Client: The surface my binder covers is a mostly helical patch on a DUF218 domain-containing protein from Saccharomycetales.

The target sequence is MTTLILLPCHSVFVAAATSDPCQIQLEPQSDGPGCNQCDWILAPFQYEANDHLSFVEHIHKAFELLNADSDARLVISGGFTKDGVSISESDSYLQVGRLRGLITEQNKDRIYLDEYARDSYENLLLSIALFRKHTGKFPQRTQIVGFEFKRYRFLELHAKVLKLEHVEYFGIGPNYPDAATLQIPEHEWQTRRKCYFDDLHFSEKKFATDLFEQDWFGCIGSKLYQKKVSRDPLKRGNGKKFYSQDTEPILNAFLSFEQLTFPEAKALYDSLGPFPW

The starting binder, a 94-residue minibinder, is MKEIPSSSNRYSYELDIDGFEIYIKIYINPNGTVSIELFIFNPKTNKLYEFDFLGYDLKSLTFEDIESALEEVLNEEALEEVKKLIDEFLEEDR

In silico complex, binder last:
């Protein structure tokens, strides 16, 4: 059974863009490359639970899945999302995998980079397109590795919109630091931890799932469209030209939906079928 | 203005000022620095702006450090309300 393993990216590993990766970040750390906050270009919300450690866990889990199944293909997905940065999220994740010794003769030709994705919907859509581009086939099974709080958007929104069958989600992190690590009393720790996860879930609802429920494709004129454009300083778009050559008509339709309003795209979507995946 | 519950290390605010929808998060980082996230939506232009201001020294941070970026997207009234909120936060934590 042909398997797509999707590893969505959440940040850029900074040292990966240089000829001597991690030299400036090779402090005496017990866990190796990628395990310092300064190794990454982190957004403010990514510091409190040390999200970078979850990125490393996601990478390890994705390679574990890849190594366990010789028919699987790993797509690391994330575009050029940081202004002034010459490496994509996906390529930077691959560099962490390389520095941590995860790339082998057995798996090196089964790892692909999607360097166009600007949001979680595009992580999934473009990983399918890239899988097709490299293998000539569509995946029969999809395995997604990411944060636990994103499970619903991938399984109940994106995968269902794309009418994918046989989708698994491996949710890892965020892992809130314990009270001893934060050097605070247990009661303060309990309050901070609760507030952290309450806000995380509130933000997931407000800024992601509520929006995707009203606009599945990130269509023009929406808040989702504006969010993904803001994550594309190089103005590369969704990679339609790269992915659409010699492509299946339904895949091409999905790649075009963002150029329409959601009601227009939904009307075309309702006429699609049968799906080749 | 509407305040969202906060803990001792994070503060969240939601503002609806002169048509702008503004969401602000302020973080007190473990190393004692402050980070600020702003989401600004202008429904008149249908434009969304996201700003990250990372790791500023709490003792030296002023609104001027972030003002020029926000001036490009907020009108004077909205900018003054954001300034007032940030100044009040800084006054309370010094």
């Amino acid at each position: 059974m042909t398997t797509l393993i999707l590893l969505p990216c959440h940040s850029v590993f900074v040292a990966a863009a240089t000829s001597d990766p991690c030299q400036i970040q090779l402090e005496p750390q017990s866990d190796g490359p990628g395990c310092n906050q300064c190794d990454w270009i982190l957004a403010p919300f990514q510091y409190e639970a040390n999200d970078h450690l979850s990125f490393v866990e996601h990478i390890h889990k994705a390679f574990e899945l890849l190594n366990a199944d010789s028919d699987a293909r790993l797509v690391i997905s994330g575009g050029f999302t940081k202004d002034g940065v010459s490496i994509s999220e996906s390529d930077s994740y691959l560099q962490v995998g390389r520095l941590r010794g995860l790339i082998t003769e057995q798996n090196k030709d089964r790892i692909y980079l999607d360097e166009y994705a600007r949001d979680s919907y595009e992580n999934l859509l473009l990983s399918i397109a890239l899988f097709r581009k490299h293998t000539g086939k569509f995946p029969q099974r999809t395995q997604i590795v990411g944060f636990e709080f994103k499970r619903y958007r991938f399984l109940e929104l994106h995968a269902k919109v794309l009418k994918l069958e046989h989708v698994e989600y491996f949710g890892i992190g965020p892992n809130y630091p314990d009270a001893a690590t934060l050097q605070i009393p247990e009661h303060e720790w309990q309050t901070r931890r609760k507030c952290y996860f309450d806000d995380l879930h509130f933000s997931e609802k407000k800024f992601a799932t509520d929006l995707f429920e009203q606009d599945w494709f990130g269509c023009i004129g929406s808040k989702l469209y504006q969010k993904k454009v803001s994550r594309d300083p190089l103005k590369r778009g969704n990679g339609k030209k790269f992915y659409s050559q010699d492509t299946e008509p339904i895949l091409n339709a999905f790649l075009s939906f963002e150029q329409l309003t959601f009601p227009e795209a939904k009307a075309l979507y309702d006429s699609l079928g049968p799906f080749p995946w | 203005m509407k305040e969202i519950p906060s803990s001792s290390n994070r503060y969240s605010y939601e503002l609806d000022i002169d048509g702008f929808e503004i969401y602000i998060k302020i973080y007190i980082n473990p190393n004692g620095t402050v980070s600020i996230e702003l989401f600004i939506f202008n429904p008149k232009t249908n434009k969304l702006y996201e700003f990250d201001f990372l790791g500023y020294d709490l003792k030296s941070l002023t609104f001027e450090d972030i003002e020029s970026a926000l001036e490009e997207v907020l009108n004077e009234e909205a900018l003054e309300e954001v300034k007032k909120l940030i100044d009040e936060f800084l006054e309370e934590d010094r």

How do they meet?

Consultant: The binder lays its strands across that patch. On the target, P44, F45 and Y47 form a nonpolar area beside E48. A helical stretch presents R192, D199, F202 and F207, and K223 and K227 add positive charge farther along. All structures and outcomes here come from computation, not from laboratory measurement. Each round is compared with the running best, initially your starting binder.

Client: What does L to V at position 54 of the binder do?

Consultant: It is predicted to improve binding, so it becomes the running best. On the fifth strand, L54 rests against the target's P44 and Y47. Valine keeps both and also touches the target's I24 in this model. Its short, branched side chain favors strands and may fit this nonpolar spot more neatly, though contacts also shift elsewhere.

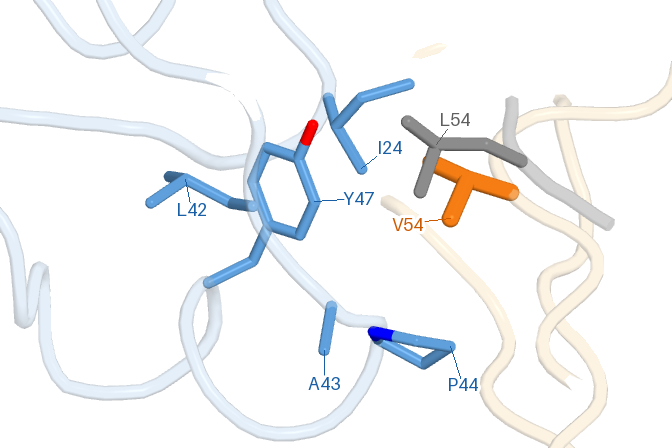
L to V at position 54 near the target's I24, P44 and Y47, with the old side chain gray, the new one orange and target residues blue. Throughout, dashed lines are the polar contacts of just the one model drawn; a bond that most other predictions lack is treated as absent in the text.

Client: And R to Y at position 10?

Consultant: The model makes that less likely to bind, so arginine stays. From the second strand, R10 forms salt bridges with the target's E48 and D199 and leans on Y196. Tyrosine touches D199 and hydrogen bonds to the backbone of the target's C195, but a neutral ring probably cannot replace a positive charge between acidic groups.

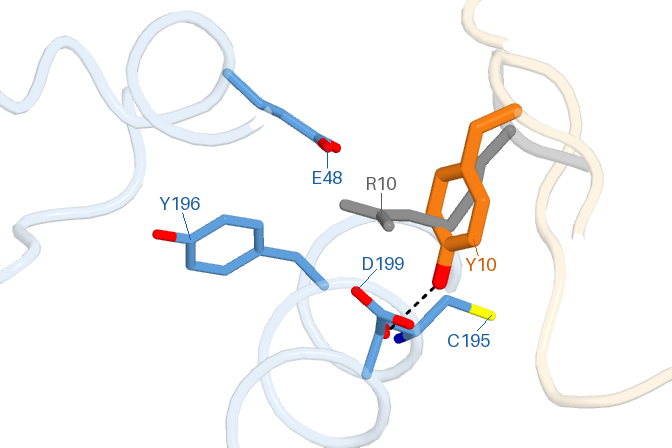
R to Y at position 10, with the target's E48, C195, Y196 and D199.

Client: What about K to E at position 25?

Consultant: It is predicted to destabilize the complex severely and is dropped. K25, on the third strand, makes a salt bridge with the target's D199 and a hydrogen bond with S203. Glutamate only grazes S203, and the binder shifts on the target. Repulsion from D199 is the likely cause.

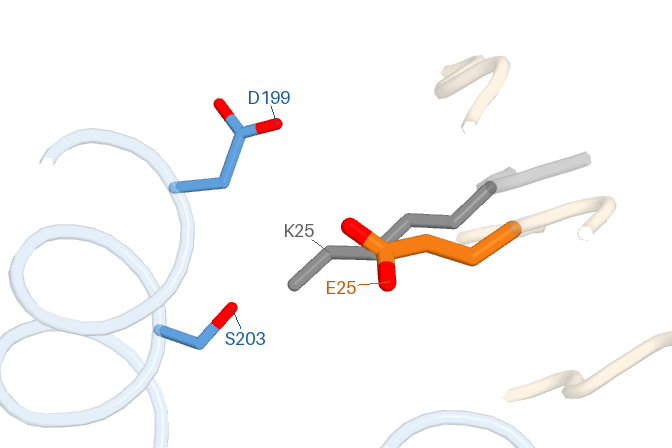
K to E at position 25, with the target's D199 and S203.

Client: How does F to N at position 53 fare?

Consultant: Expect a much weaker binder, so phenylalanine remains. F53, on the fifth strand, only brushes the target's P44, and asparagine makes no lasting contact. That hardly explains so large an effect. The ring may support the binder's own fold, which would fit the loss of distant hydrogen bonds from the binder's S8 and N9.

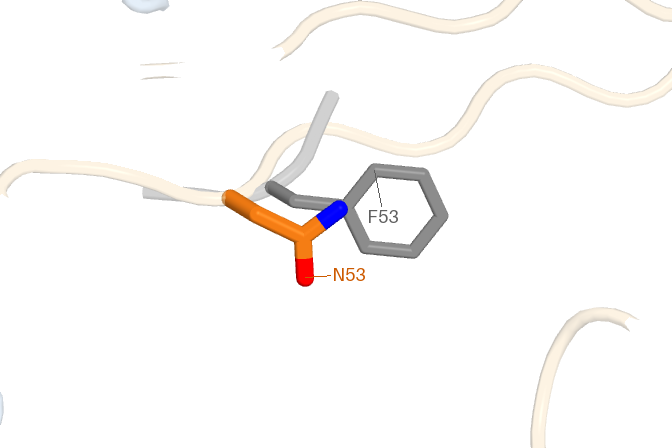
F to N at position 53, with no target residue close enough to draw.

Client: What happens with P to F at position 5?

Consultant: This mutation is predicted to boost binding, and it joins V54 in the running best. Proline, on the first strand, scarcely reaches the target's C195. Phenylalanine lies against the target's D198, D199 and F202, while the binder's S12 gains a hydrogen bond to D199. The larger ring plausibly covers surface that proline leaves open.

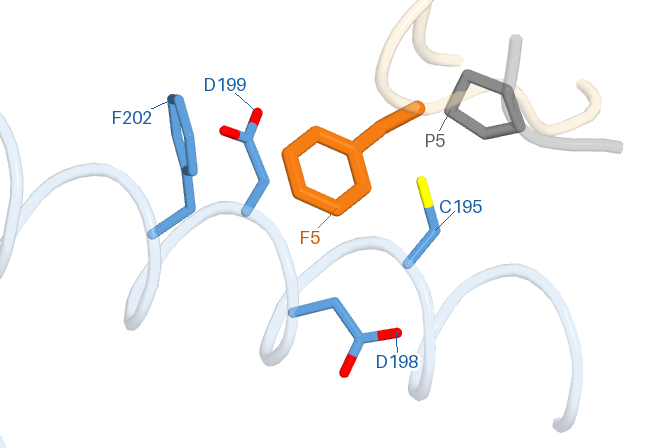
P to F at position 5, with the target's C195, D198, D199 and F202.

Client: And Y to F at position 27?

Consultant: Predicted binding is about the same, so the running best keeps tyrosine. Either ring sits on the third strand against the target's P44 and F45, which suggests the hydroxyl contributes little.

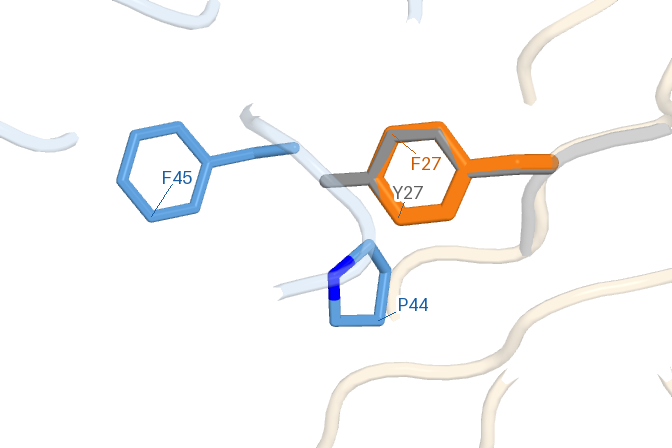
Y to F at position 27, with the target's P44 and F45.

Client: What does K to R at position 25 do?

Consultant: By the model, it is about as likely to bind, and lysine stays. Arginine reproduces the salt bridge to the target's D199 and the hydrogen bond to S203. Taken with the glutamate round, this points to positive charge as the requirement, with some freedom in shape.

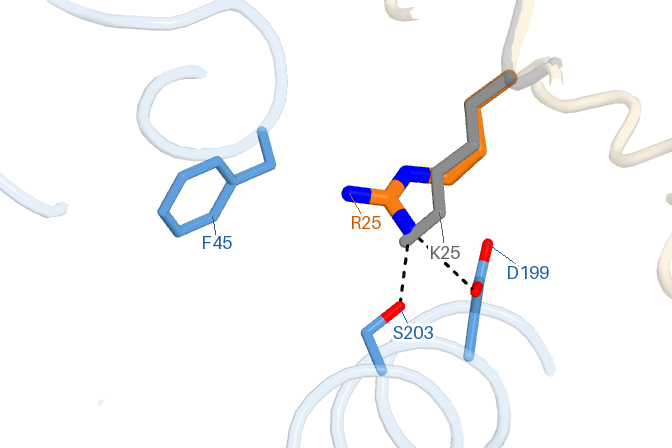
K to R at position 25, with the target's F45, D199 and S203.

Client: How about P to R at position 30?

Consultant: The predicted stability of the complex hardly moves, so the mutation is not kept. This loop proline touches the target's Q25 and L26. Arginine keeps L26, gives up Q25 and forms a salt bridge with the target's E27. An exposed ion pair competes with water, which may be why it brings no net gain.

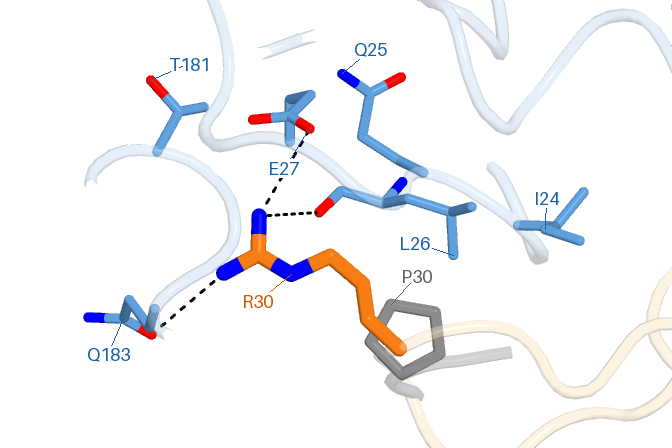
P to R at position 30, with target residues including Q25, L26 and E27.

Client: And F to W at position 39?

Consultant: It is expected to be neither a stronger nor a weaker binder, and phenylalanine stays. On the fourth strand, F39 meets the target's F207. Tryptophan holds that contact and extends to K223, but the binder's E50 loses its salt bridge with the target's K227. The gains and losses may cancel.

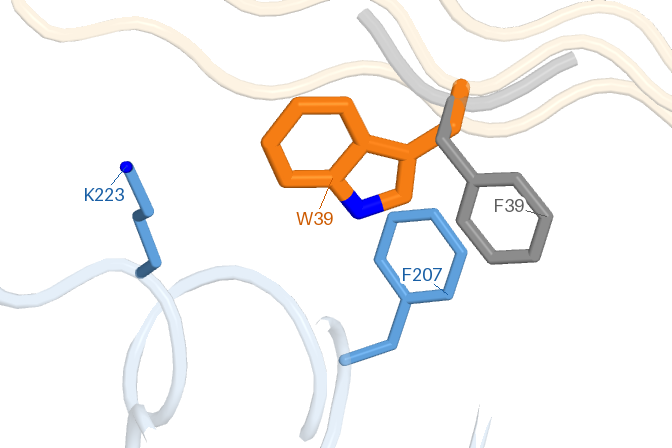
F to W at position 39, with the target's F207 and K223.

Client: What comes of Y to N at position 27?

Consultant: That is predicted to impair binding, so it is set aside. Asparagine trades the ring's contacts with the target's P44 and F45 for a hydrogen bond to E48. Since phenylalanine is tolerated here, covering that nonpolar area seems to matter more than adding a polar bond.

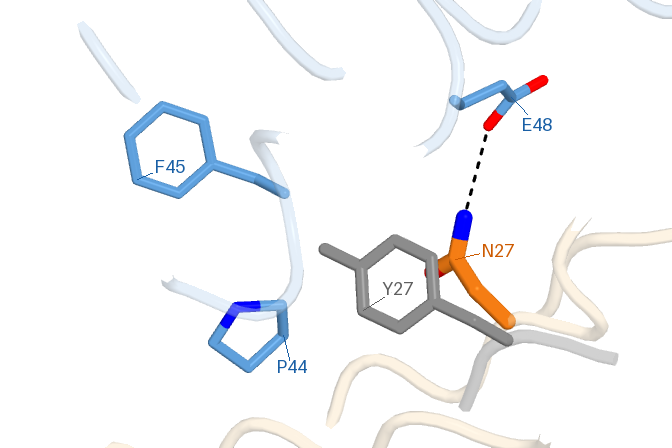
Y to N at position 27, with the target's P44, F45 and E48.

Client: What about F to Y at position 41?

Consultant: Binding is predicted to stay much as it is, and so the running best stands. Both rings lie against the target's K223 from the fourth strand, and the added hydroxyl finds no new partner.

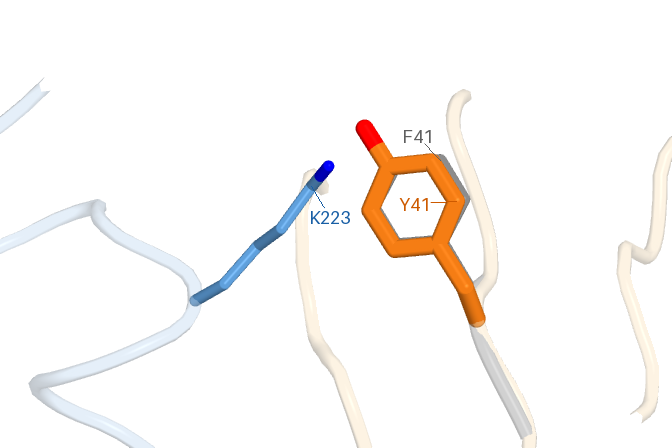
F to Y at position 41, with the target's K223.

Client: And D to E at position 52?

Consultant: The model gives it a similar likelihood of binding, so aspartate remains. D52, on the fifth strand, touches the target's P44. The longer glutamate also reaches A43, but neither forms a salt bridge with the target, and the extra reach appears to add little.

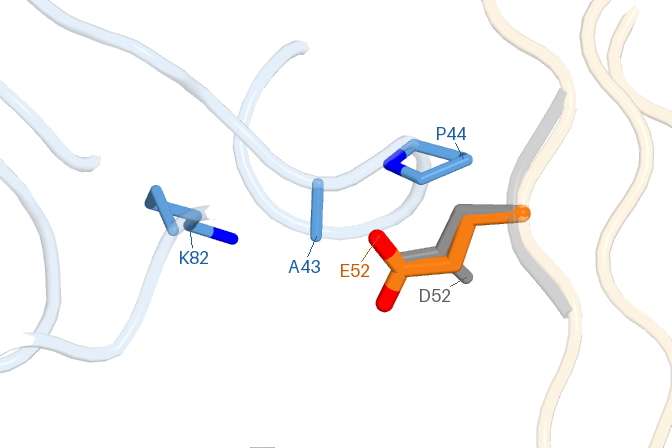
D to E at position 52, with the target's A43, P44 and K82.

Client: How does E to Q at position 50 turn out?

Consultant: No real change in stability is predicted, and glutamate stays. E50, also on the fifth strand, forms a salt bridge with the target's K227, which glutamine only just touches. That ion pair therefore looks dispensable.

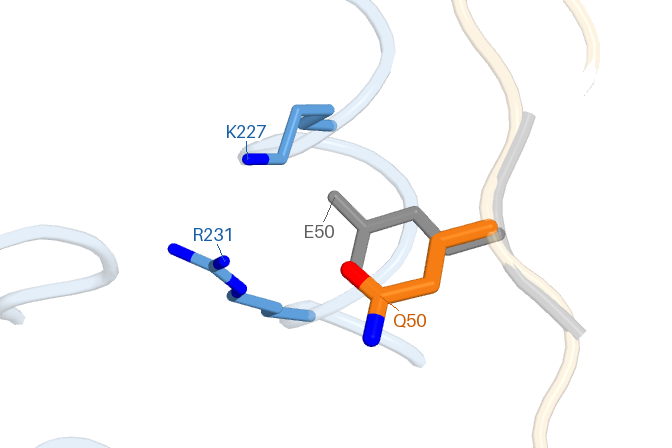
E to Q at position 50, with the target's K227 and R231.

Client: What does Y to R at position 23 do?

Consultant: It is predicted to diminish binding and is not carried forward. Y23, on the third strand, contacts the target's F202, K206 and F207 and hydrogen bonds to K206. Arginine keeps both phenylalanines, leaves K206, and bonds with the target's D199 and S203. The binder's K25 already serves those residues, so another positive charge may crowd the site. The binder's S12 also loses its bond to D199.

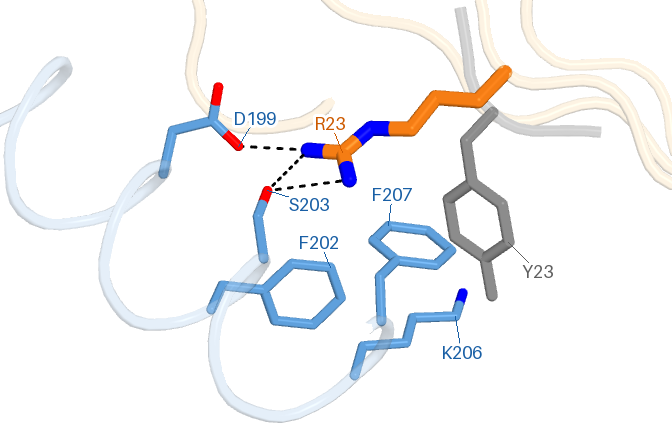
Y to R at position 23, with the target's D199, F202, S203, K206 and F207.

Client: And F to H at position 5?

Consultant: We can expect a binder of similar strength, so phenylalanine is retained. Histidine covers the same target residues, D198, D199 and F202. The advantage over proline may thus come from a flat ring that reaches them, even a fairly polar one.

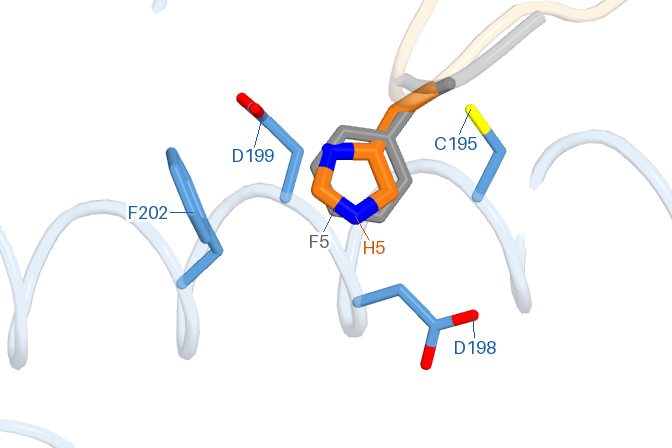
F to H at position 5, with the target's C195, D198, D199 and F202.

Client: What about N to W at position 9?

Consultant: By the model, that is far less likely to bind, and asparagine stays. In its loop, N9 hydrogen bonds to the target's E48 and rests against R192. Tryptophan touches both and reaches L182, but the hydrogen bond goes. The binder's nearby S8, R10 and S12 also lose contacts, suggesting that the bulk disturbs a close polar network.

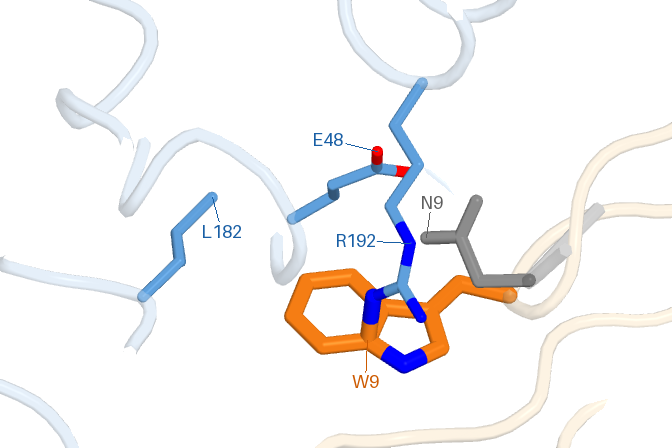
N to W at position 9, with the target's E48, L182 and R192.

Client: And Y to T at position 23?

Consultant: Predicted binding is essentially unchanged, so tyrosine remains. Threonine keeps only the contact with the target's F207, while the binder's L48 gains one there and its E14 pairs with the target's K206. These may compensate. The ring is apparently optional, so arginine's trouble more likely lies in what it adds than in what it removes.

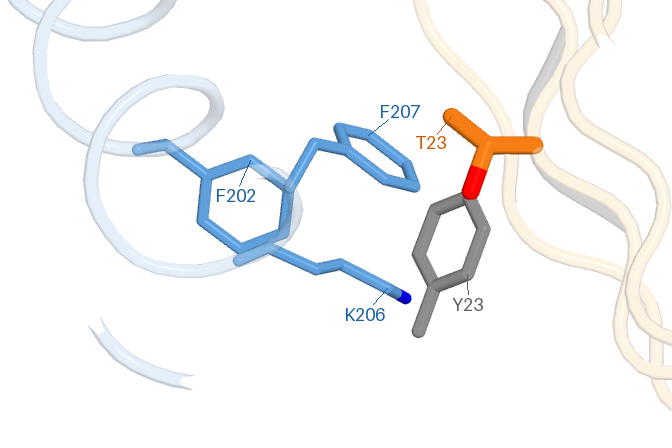
Y to T at position 23, with the target's F202, K206 and F207.

Client: Which design is best overall?

Consultant: The one carrying L to V at position 54 and P to F at position 5. It is expected to be a much stronger binder than the start, and its modelled interface is confident.

Its sequence is MKEIFSSSNRYSYELDIDGFEIYIKIYINPNGTVSIELFIFNPKTNKLYEFDFVGYDLKSLTFEDIESALEEVLNEEALEEVKKLIDEFLEEDR

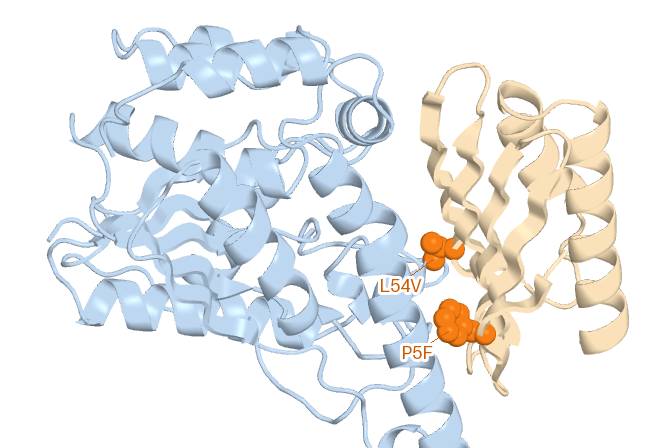
The whole final complex, with the target pale blue, the binder pale orange and the side chains at binder positions 5 and 54 as orange spheres.

Client: So what does this target want from a binder?

Consultant: The predictions favor positive charge facing the target's acidic residues: arginine at binder position 10 for E48 and D199, and lysine or arginine at 25 for D199. They favor a ring at 5 against the target's D198, D199 and F202, an aromatic at 27 over P44 and F45, and valine at 54 beside P44 and Y47. They also favor keeping the small, polar asparagine at 9 and the phenylalanine at 53, despite its slight contact.

Binder positions 30, 39, 41, 50 and 52 tolerate the substitutions tried, without a predicted gain. The models argue against an acid at 25, tyrosine at 10, arginine at 23, a bulky ring at 9, and asparagine in place of the rings at 27 or 53.